Student: The target is a HicB-like antitoxin domain-containing protein from Lactobacillaceae, with this sequence: MTIVTYPIILHPETIGGYSVEVPDIAGGSWTQGETVGEAIAMAQDLIGTVLQNEEEFPEPTPITNLELREDDFSAFANVDLGEFRKTHATTDQPET

The starting minibinder has 93 residues: SKVRKKPLKFQRRLKKVLKKLLPGIKKIRLHAVIYDSEVEKVLDEIDEDELIEKIVKKVIKAVKKTPNYHKHIFPVKNKKGKVVGEFYIIASN

A model of the two together, with the target as the first chain:
């Protein structure tokens, strides 16, 4: 069982919804959601999708070290990679 | 933390097009994974309409063939062939 936890940054958008940054995945990774709950779930999906086939995982940035803009706030995204792999066992990704 | 405006803007536009063309798909999830800030320069230099059309054609073809769960990864490469970012398109019923 492999559970990873990463801090994420949620940015409320003027048009509605949230942009979400996951700073520790690659050189920074982004997704989005319409509500806070959906935004966190999308960040979890991003983390699982990127890390599911990896053996080494990036070190999480301490949440107190995040650089937040004026309206941004932070949360934690927890992902059970073992469970993610079971529920996201994709058929081949078709190249077409 | 740095917000990458061009990849996010591209993703939003792509999502709108995919939702219009795949109304039977209940969830379309897009992620941007950025390896190098050069990705923004590369996105400036490409024809966005052409790239969107290429991605949409591939996703539509895949969904018609096997309509349940699809993950597509489209690399963004600079002129040297280095992958500077990736777009993940995940479509599911």

Where do they meet?

Tutor: All structures and outcomes here are computed rather than measured, so real binding may differ. The binder's first strand pairs with the target through backbone hydrogen bonds: L30 to target T31, A32 to target W30, and I34 to target G27 and G28. Binder R29 and H31 meet a target helix at M42 and D45, while binder Y88 and I90 rest on target T49. The binder's first helix lies over target W30 and Q32.

Student: What does K2T/L30E do to the binder?

Tutor: The mutant is inferior by the score. K2, in the first helix, grazes target W30, while T2 has no stable contact. Position 30 keeps its backbone bond to target T31. Glutamate may suit the strand less well, but the contacts don't explain the decline.

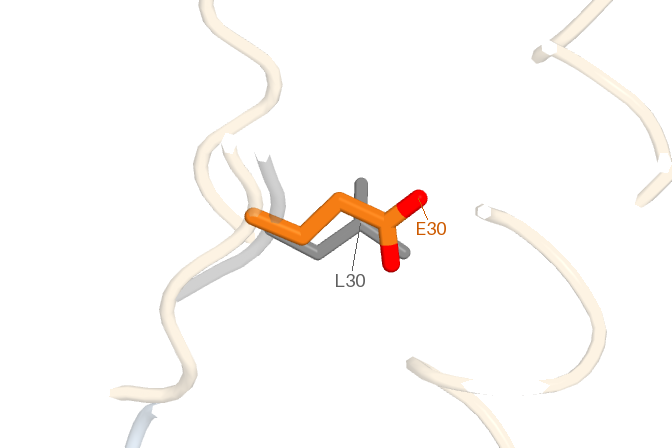
L30E is shown with the old side chain gray and the new one orange; target residues, blue in other close-ups, are too distant to draw. Each close-up shows one of several predicted models, with close polar atoms joined by dashes; the discussion ignores those that don't recur across predictions.

Student: And Y35S?

Tutor: The predicted effect is negative. This loop tyrosine lies against target A26, which serine hardly reaches. Hydrogen bonds from R12 to target Q32 and from I34 to target G27 also disappear, suggesting that the ring helps seat the neighboring strand.

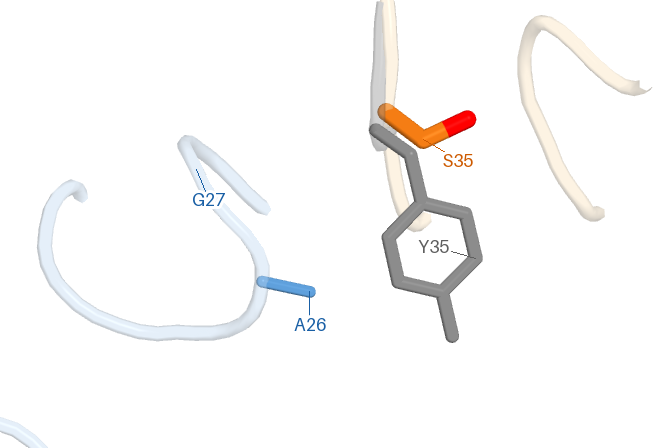
Y35S is shown beside target A26 and G27.

Student: How does A32N/I90H fare?

Tutor: It is a poorer predicted binder. A32 pairs with the backbone of target W30, and I90, in the third strand, touches target T49. The mutant cannot be placed reliably, so its contacts are unknown and neither edit can be singled out.

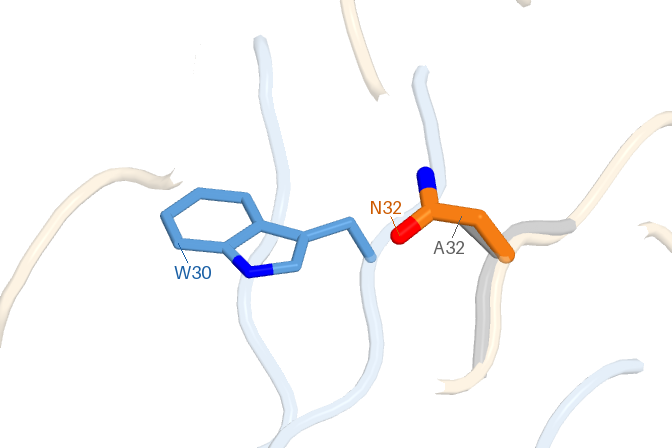
A32N is shown with target W30.

Student: What about K61Y?

Tutor: The score is essentially unchanged, and the start remains the running best. Neither side chain at this third-helix position holds a contact with the target.

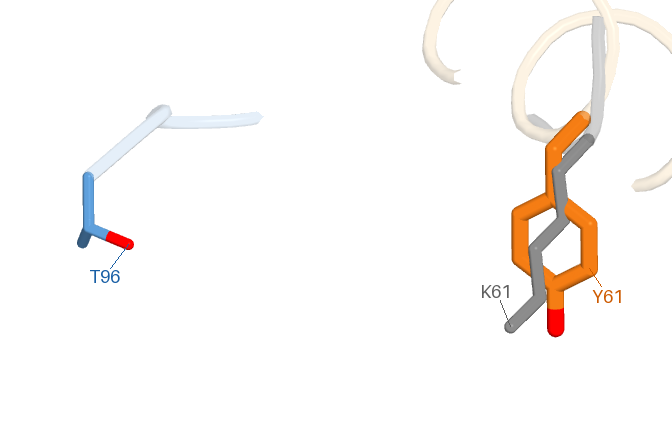
K61Y is shown with target T96.

Student: What happens with R29L/I34L?

Tutor: The predicted effect is strongly negative, with no dependable placement. R29 forms a salt bridge with target D45, which leucine cannot make. I34 leans on target W30, and its branched shape favors strands. Either loss could matter.

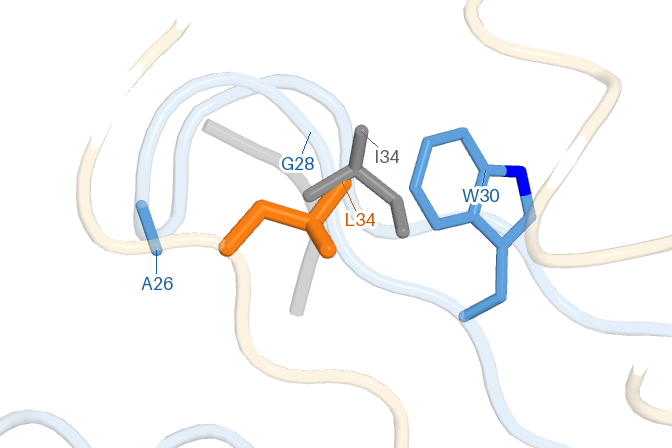
I34L is shown among target A26, G28 and W30.

Student: And K61F/K71S?

Tutor: This mutant is inferior by the score. Position 61 still has no lasting contact. In the second strand, K71 brushes target T49, Q52 and Q93, whereas S71 brushes target D92 and Q93. L8 gains contact with target S19. These small changes offer no clear cause.

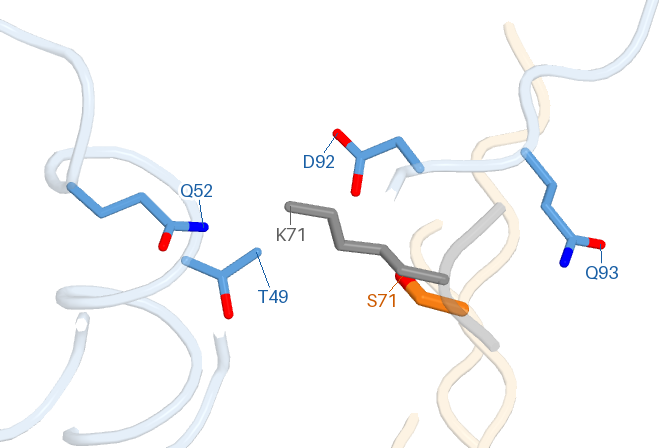
K71S is shown with target T49, Q52, D92 and Q93.

Student: What does L8F do?

Tutor: It gives a better predicted binder and becomes the running best. In the first helix, leucine rests on target W30, but phenylalanine spreads across target E13, I15, S19 and Q32. K6 and P7 now cover target W30, and K6 forms a salt bridge with target E13. This broader coverage plausibly outweighs losing R12's bond to target Q32 and I34's contact with target W30.

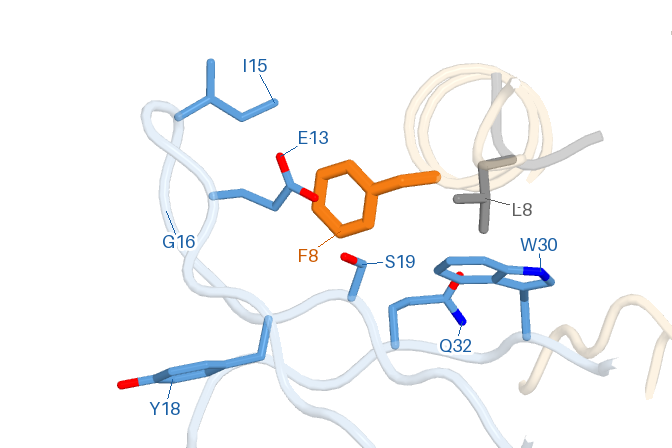
L8F is shown with target residues including E13, I15, S19, W30 and Q32.

Student: With F8 in place, what about S1A/L30I?

Tutor: The predicted effect is neutral, so neither edit is kept. Position 1 trades a glancing contact with target G27 for one with target E67. Position 30 retains its backbone bond to target T31 but loses one to target Q32.

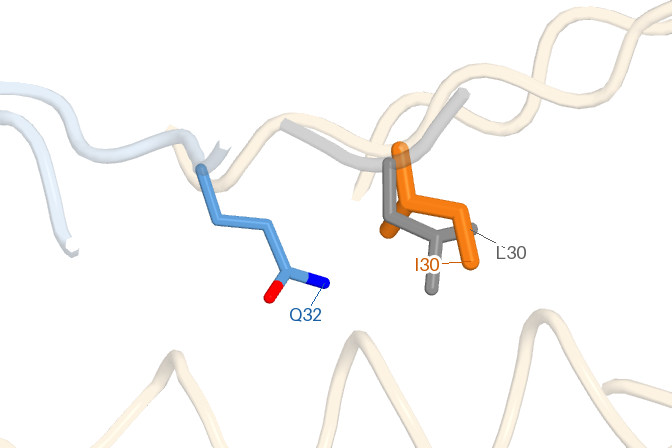
L30I is shown beside target Q32.

Student: How about Q11K/V33Y?

Tutor: The mutant is far inferior by the score and has no trustworthy placement. Q11, in the first helix, lies against target Q32. V33, in the first strand, lightly touches target A26, G28, S29 and V50. Tyrosine may be too large there, though that edit is not isolated.

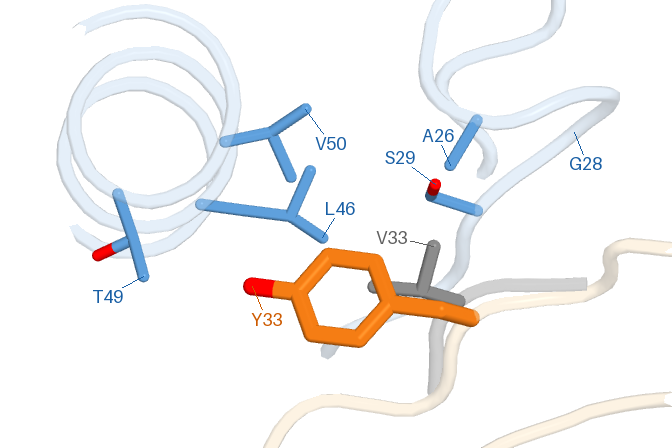
V33Y is shown among target A26, G28, S29, L46, T49 and V50.

Student: And H31L?

Tutor: It is a much poorer predicted binder. H31 hydrogen-bonds to target T31 and D45 while nestling against target M42 and L46. With leucine, the binder's placement becomes uncertain. This spot probably needs polar bonding as well as packing, and leucine offers only packing.

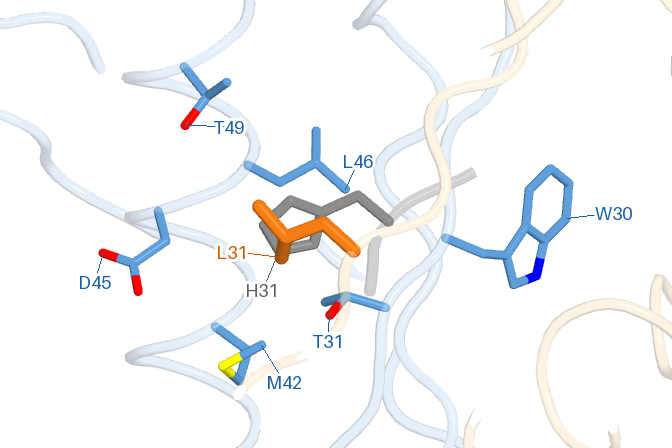
H31L is shown with target residues including T31, M42, D45 and L46.

Student: What comes of I90R?

Tutor: The predicted effect is negative. In the running best, I90 only skims target D45 and T49. Arginine adds salt bridges to target D45 and D92 and a hydrogen bond to target T49, but K6 loses target E13 and W30. The new bonds may not repay that loss and the cost of stripping water from charged groups.

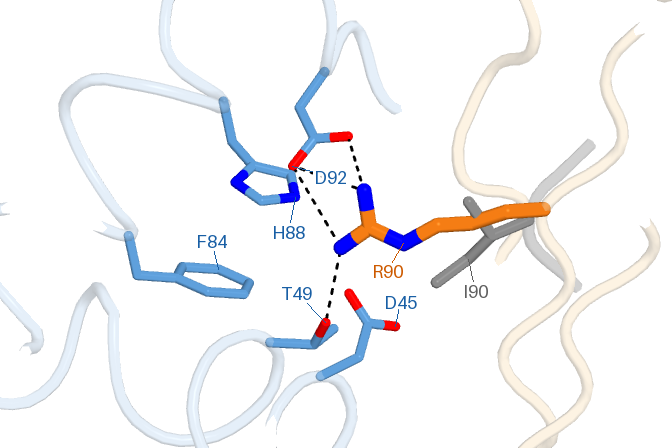
I90R is shown with target D45, T49, F84, H88 and D92.

Student: And R12E/L30F?

Tutor: It is inferior by the score. R12 touches target I15, bonds to the backbone of target G16 and pairs with target E34. E12 does none of this, perhaps through charge repulsion. F30 preserves the backbone bonds. F8 and Q11 lose packing, although K27 and K71 gain salt bridges to target E38 and D45, respectively. Either edit could contribute.

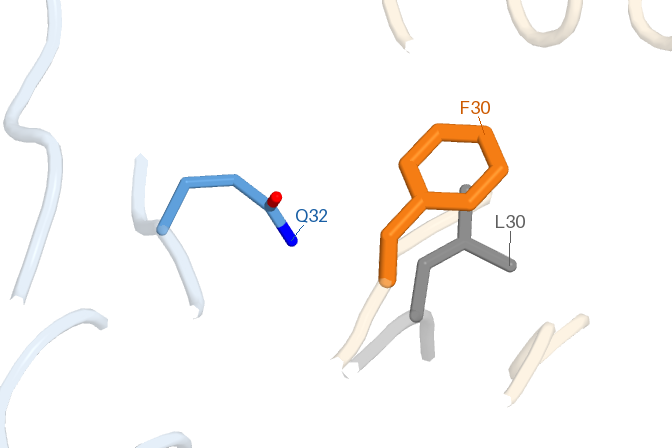
L30F is shown beside target Q32.

Student: What about R12H/A32W?

Tutor: It scores about level with the running best and is not kept. H12 retains only a faint touch on target I15, while W32 keeps its backbone bond and adds packing against target W30. The binder shifts: R29's salt bridge moves from target D45 to target E38, and R4 replaces K6 on target W30. Gains and losses may cancel.

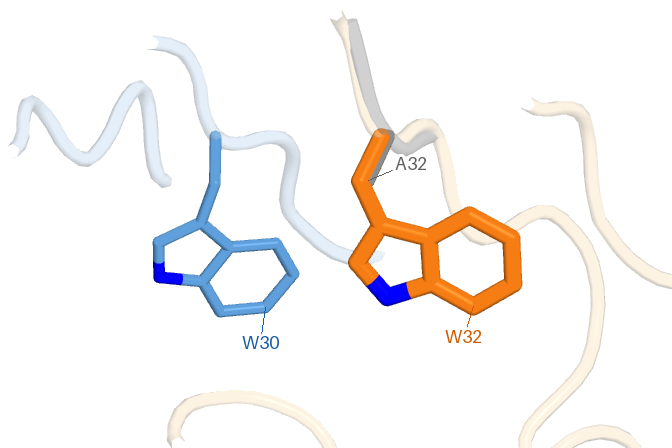
A32W is shown with target W30.

Student: How does K6H/R29I compare?

Tutor: It is a poorer predicted binder. H6 rests on target S19 and W30 but lacks lysine's salt bridge to target E13 and hydrogen bond to target S19. I29 still touches target M42 and D45, without a salt bridge, and H31 loses contact with target M42. The missing charge pairs are a plausible cause, though their shares are unknown.

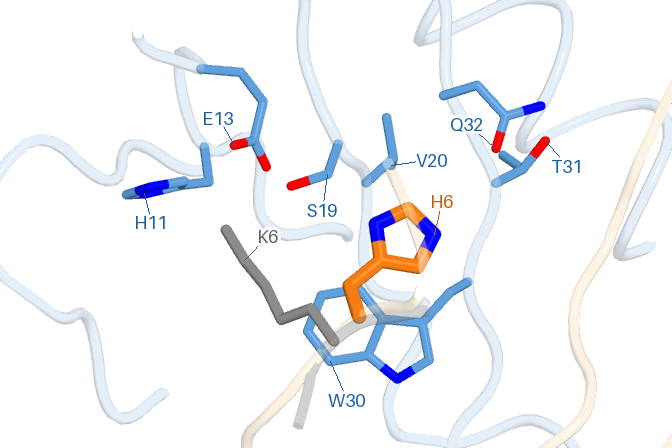
K6H is shown with target residues including E13, S19 and W30.

Student: And T66N/H70A?

Tutor: The mutant is superior by the score, and both edits join L8F in the running best. T66, in a loop, and H70, in the second strand, each graze target Q93. Their replacements make no persistent contact, so the interface doesn't explain the gain.

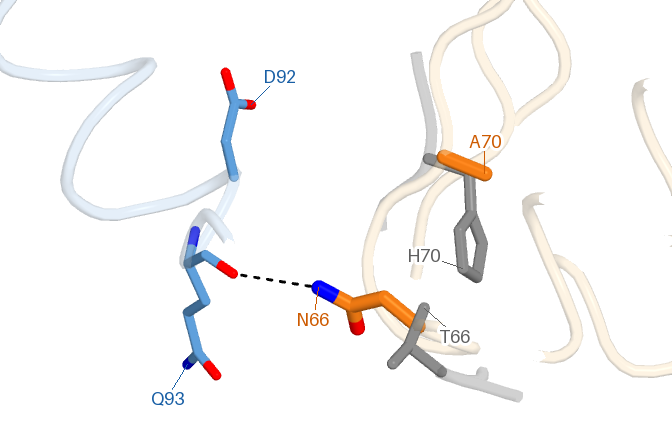
T66N/H70A is shown with target D92 and Q93.

Student: What does Y69L do?

Tutor: Its predicted effect is negative. Y69, in the second strand, has no stable target contact in the running best, while leucine meets target T90. Tyrosine might support the binder's own fold, but the contacts leave the reason open.

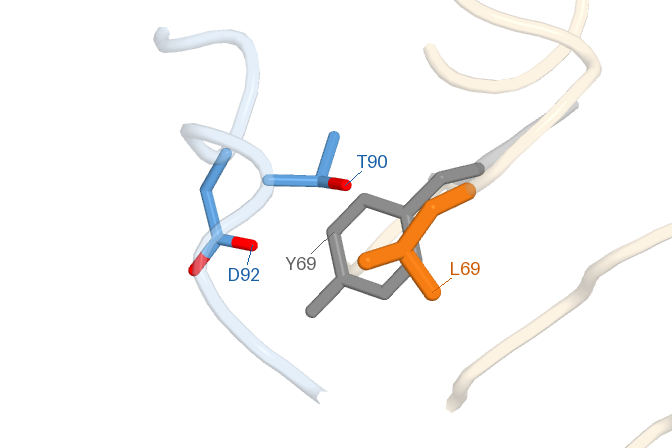
Y69L is shown with target T90 and D92.

Student: How about H31R/I34V?

Tutor: It is far inferior by the score, and its placement is unreliable. Arginine may not fit histidine's niche among target T31, M42, D45 and L46, while valine shortens a side chain lying against target G28. The two effects cannot be separated.

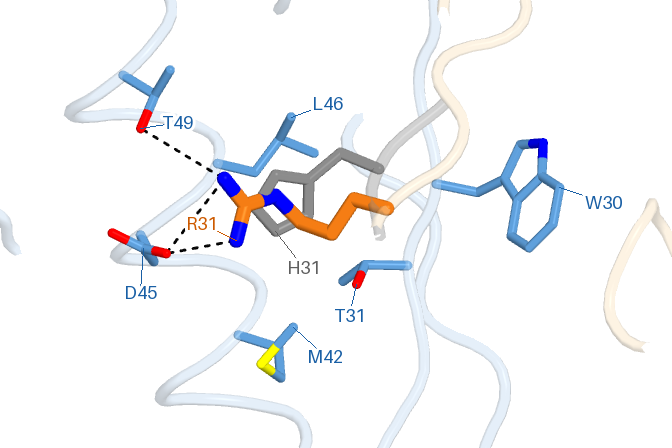
H31R is shown with target residues including T31, M42, D45 and L46.

Student: And P7L/L30I?

Tutor: It is a much better predicted binder and becomes the running best. L7 covers target W30, as proline does, and I30 keeps the backbone bond to target T31 but not to target Q32. R4 gains a hydrogen bond and packing with target H11, plus a salt bridge to target E13. K6 and Q11 stop packing against target W30 and Q32, respectively. Removing proline may regularize the first helix. The neutral S1A/L30I result points toward P7L, but does not isolate it.

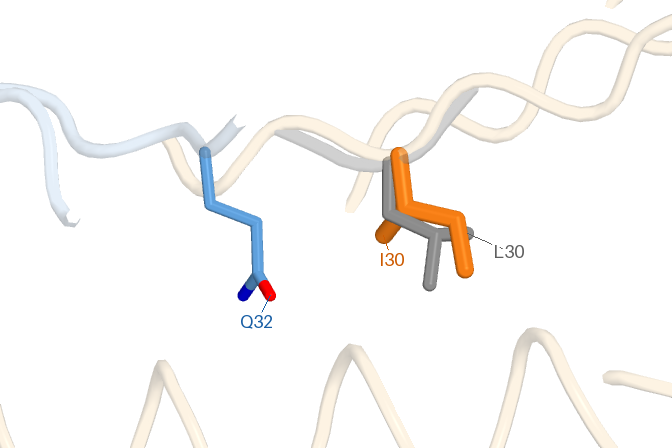
L30I is shown next to target Q32.

Student: Which design is best overall?

Tutor: The one carrying P7L/L8F/L30I/T66N/H70A, which has a confidently modelled interface and is far superior to the start by the score: SKVRKKLFKFQRRLKKVLKKLLPGIKKIRIHAVIYDSEVEKVLDEIDEDELIEKIVKKVIKAVKKNPNYAKHIFPVKNKKGKVVGEFYIIASN

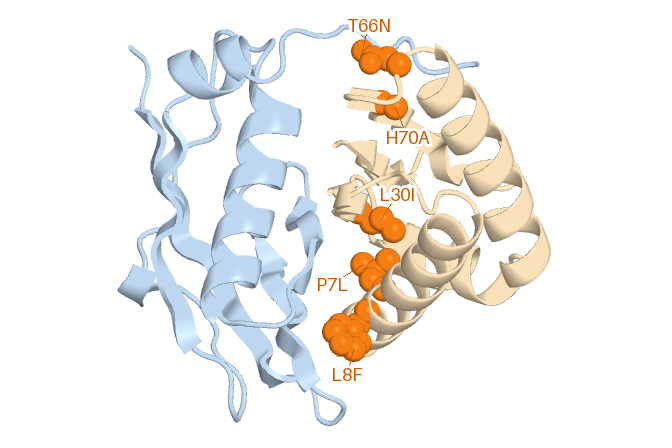
The whole complex is shown with the target pale blue, the binder pale orange and side chains that differ from the start as orange spheres.

Student: So what does this target want from a binder?

Tutor: The predictions favor a strand at binder positions 30 to 34, paired along target G27 to T31. H31 has the clearest support, combining packing with hydrogen bonds to target T31 and D45. Tyrosine at 35 suits target A26. On evidence from paired edits, they also favor a positive R29 near target D45, a compact V33 and isoleucines at 30 and 34.

In the first helix, they favor an aromatic F8 across target E13, I15, S19 and Q32. The best design also places a nonpolar L7 on target W30, positive R4 and R12 by target E13 and E34, and the third strand's Y88 on target T49 and V50.

They disfavor leucine at 31 or 69, serine at 35 and arginine at 90. Less certainly, they argue against arginine at 31, a bulky ring at 33, aliphatic residues at 29 and glutamate at 12 or 30. Added contacts alone do not ensure a better predicted binder.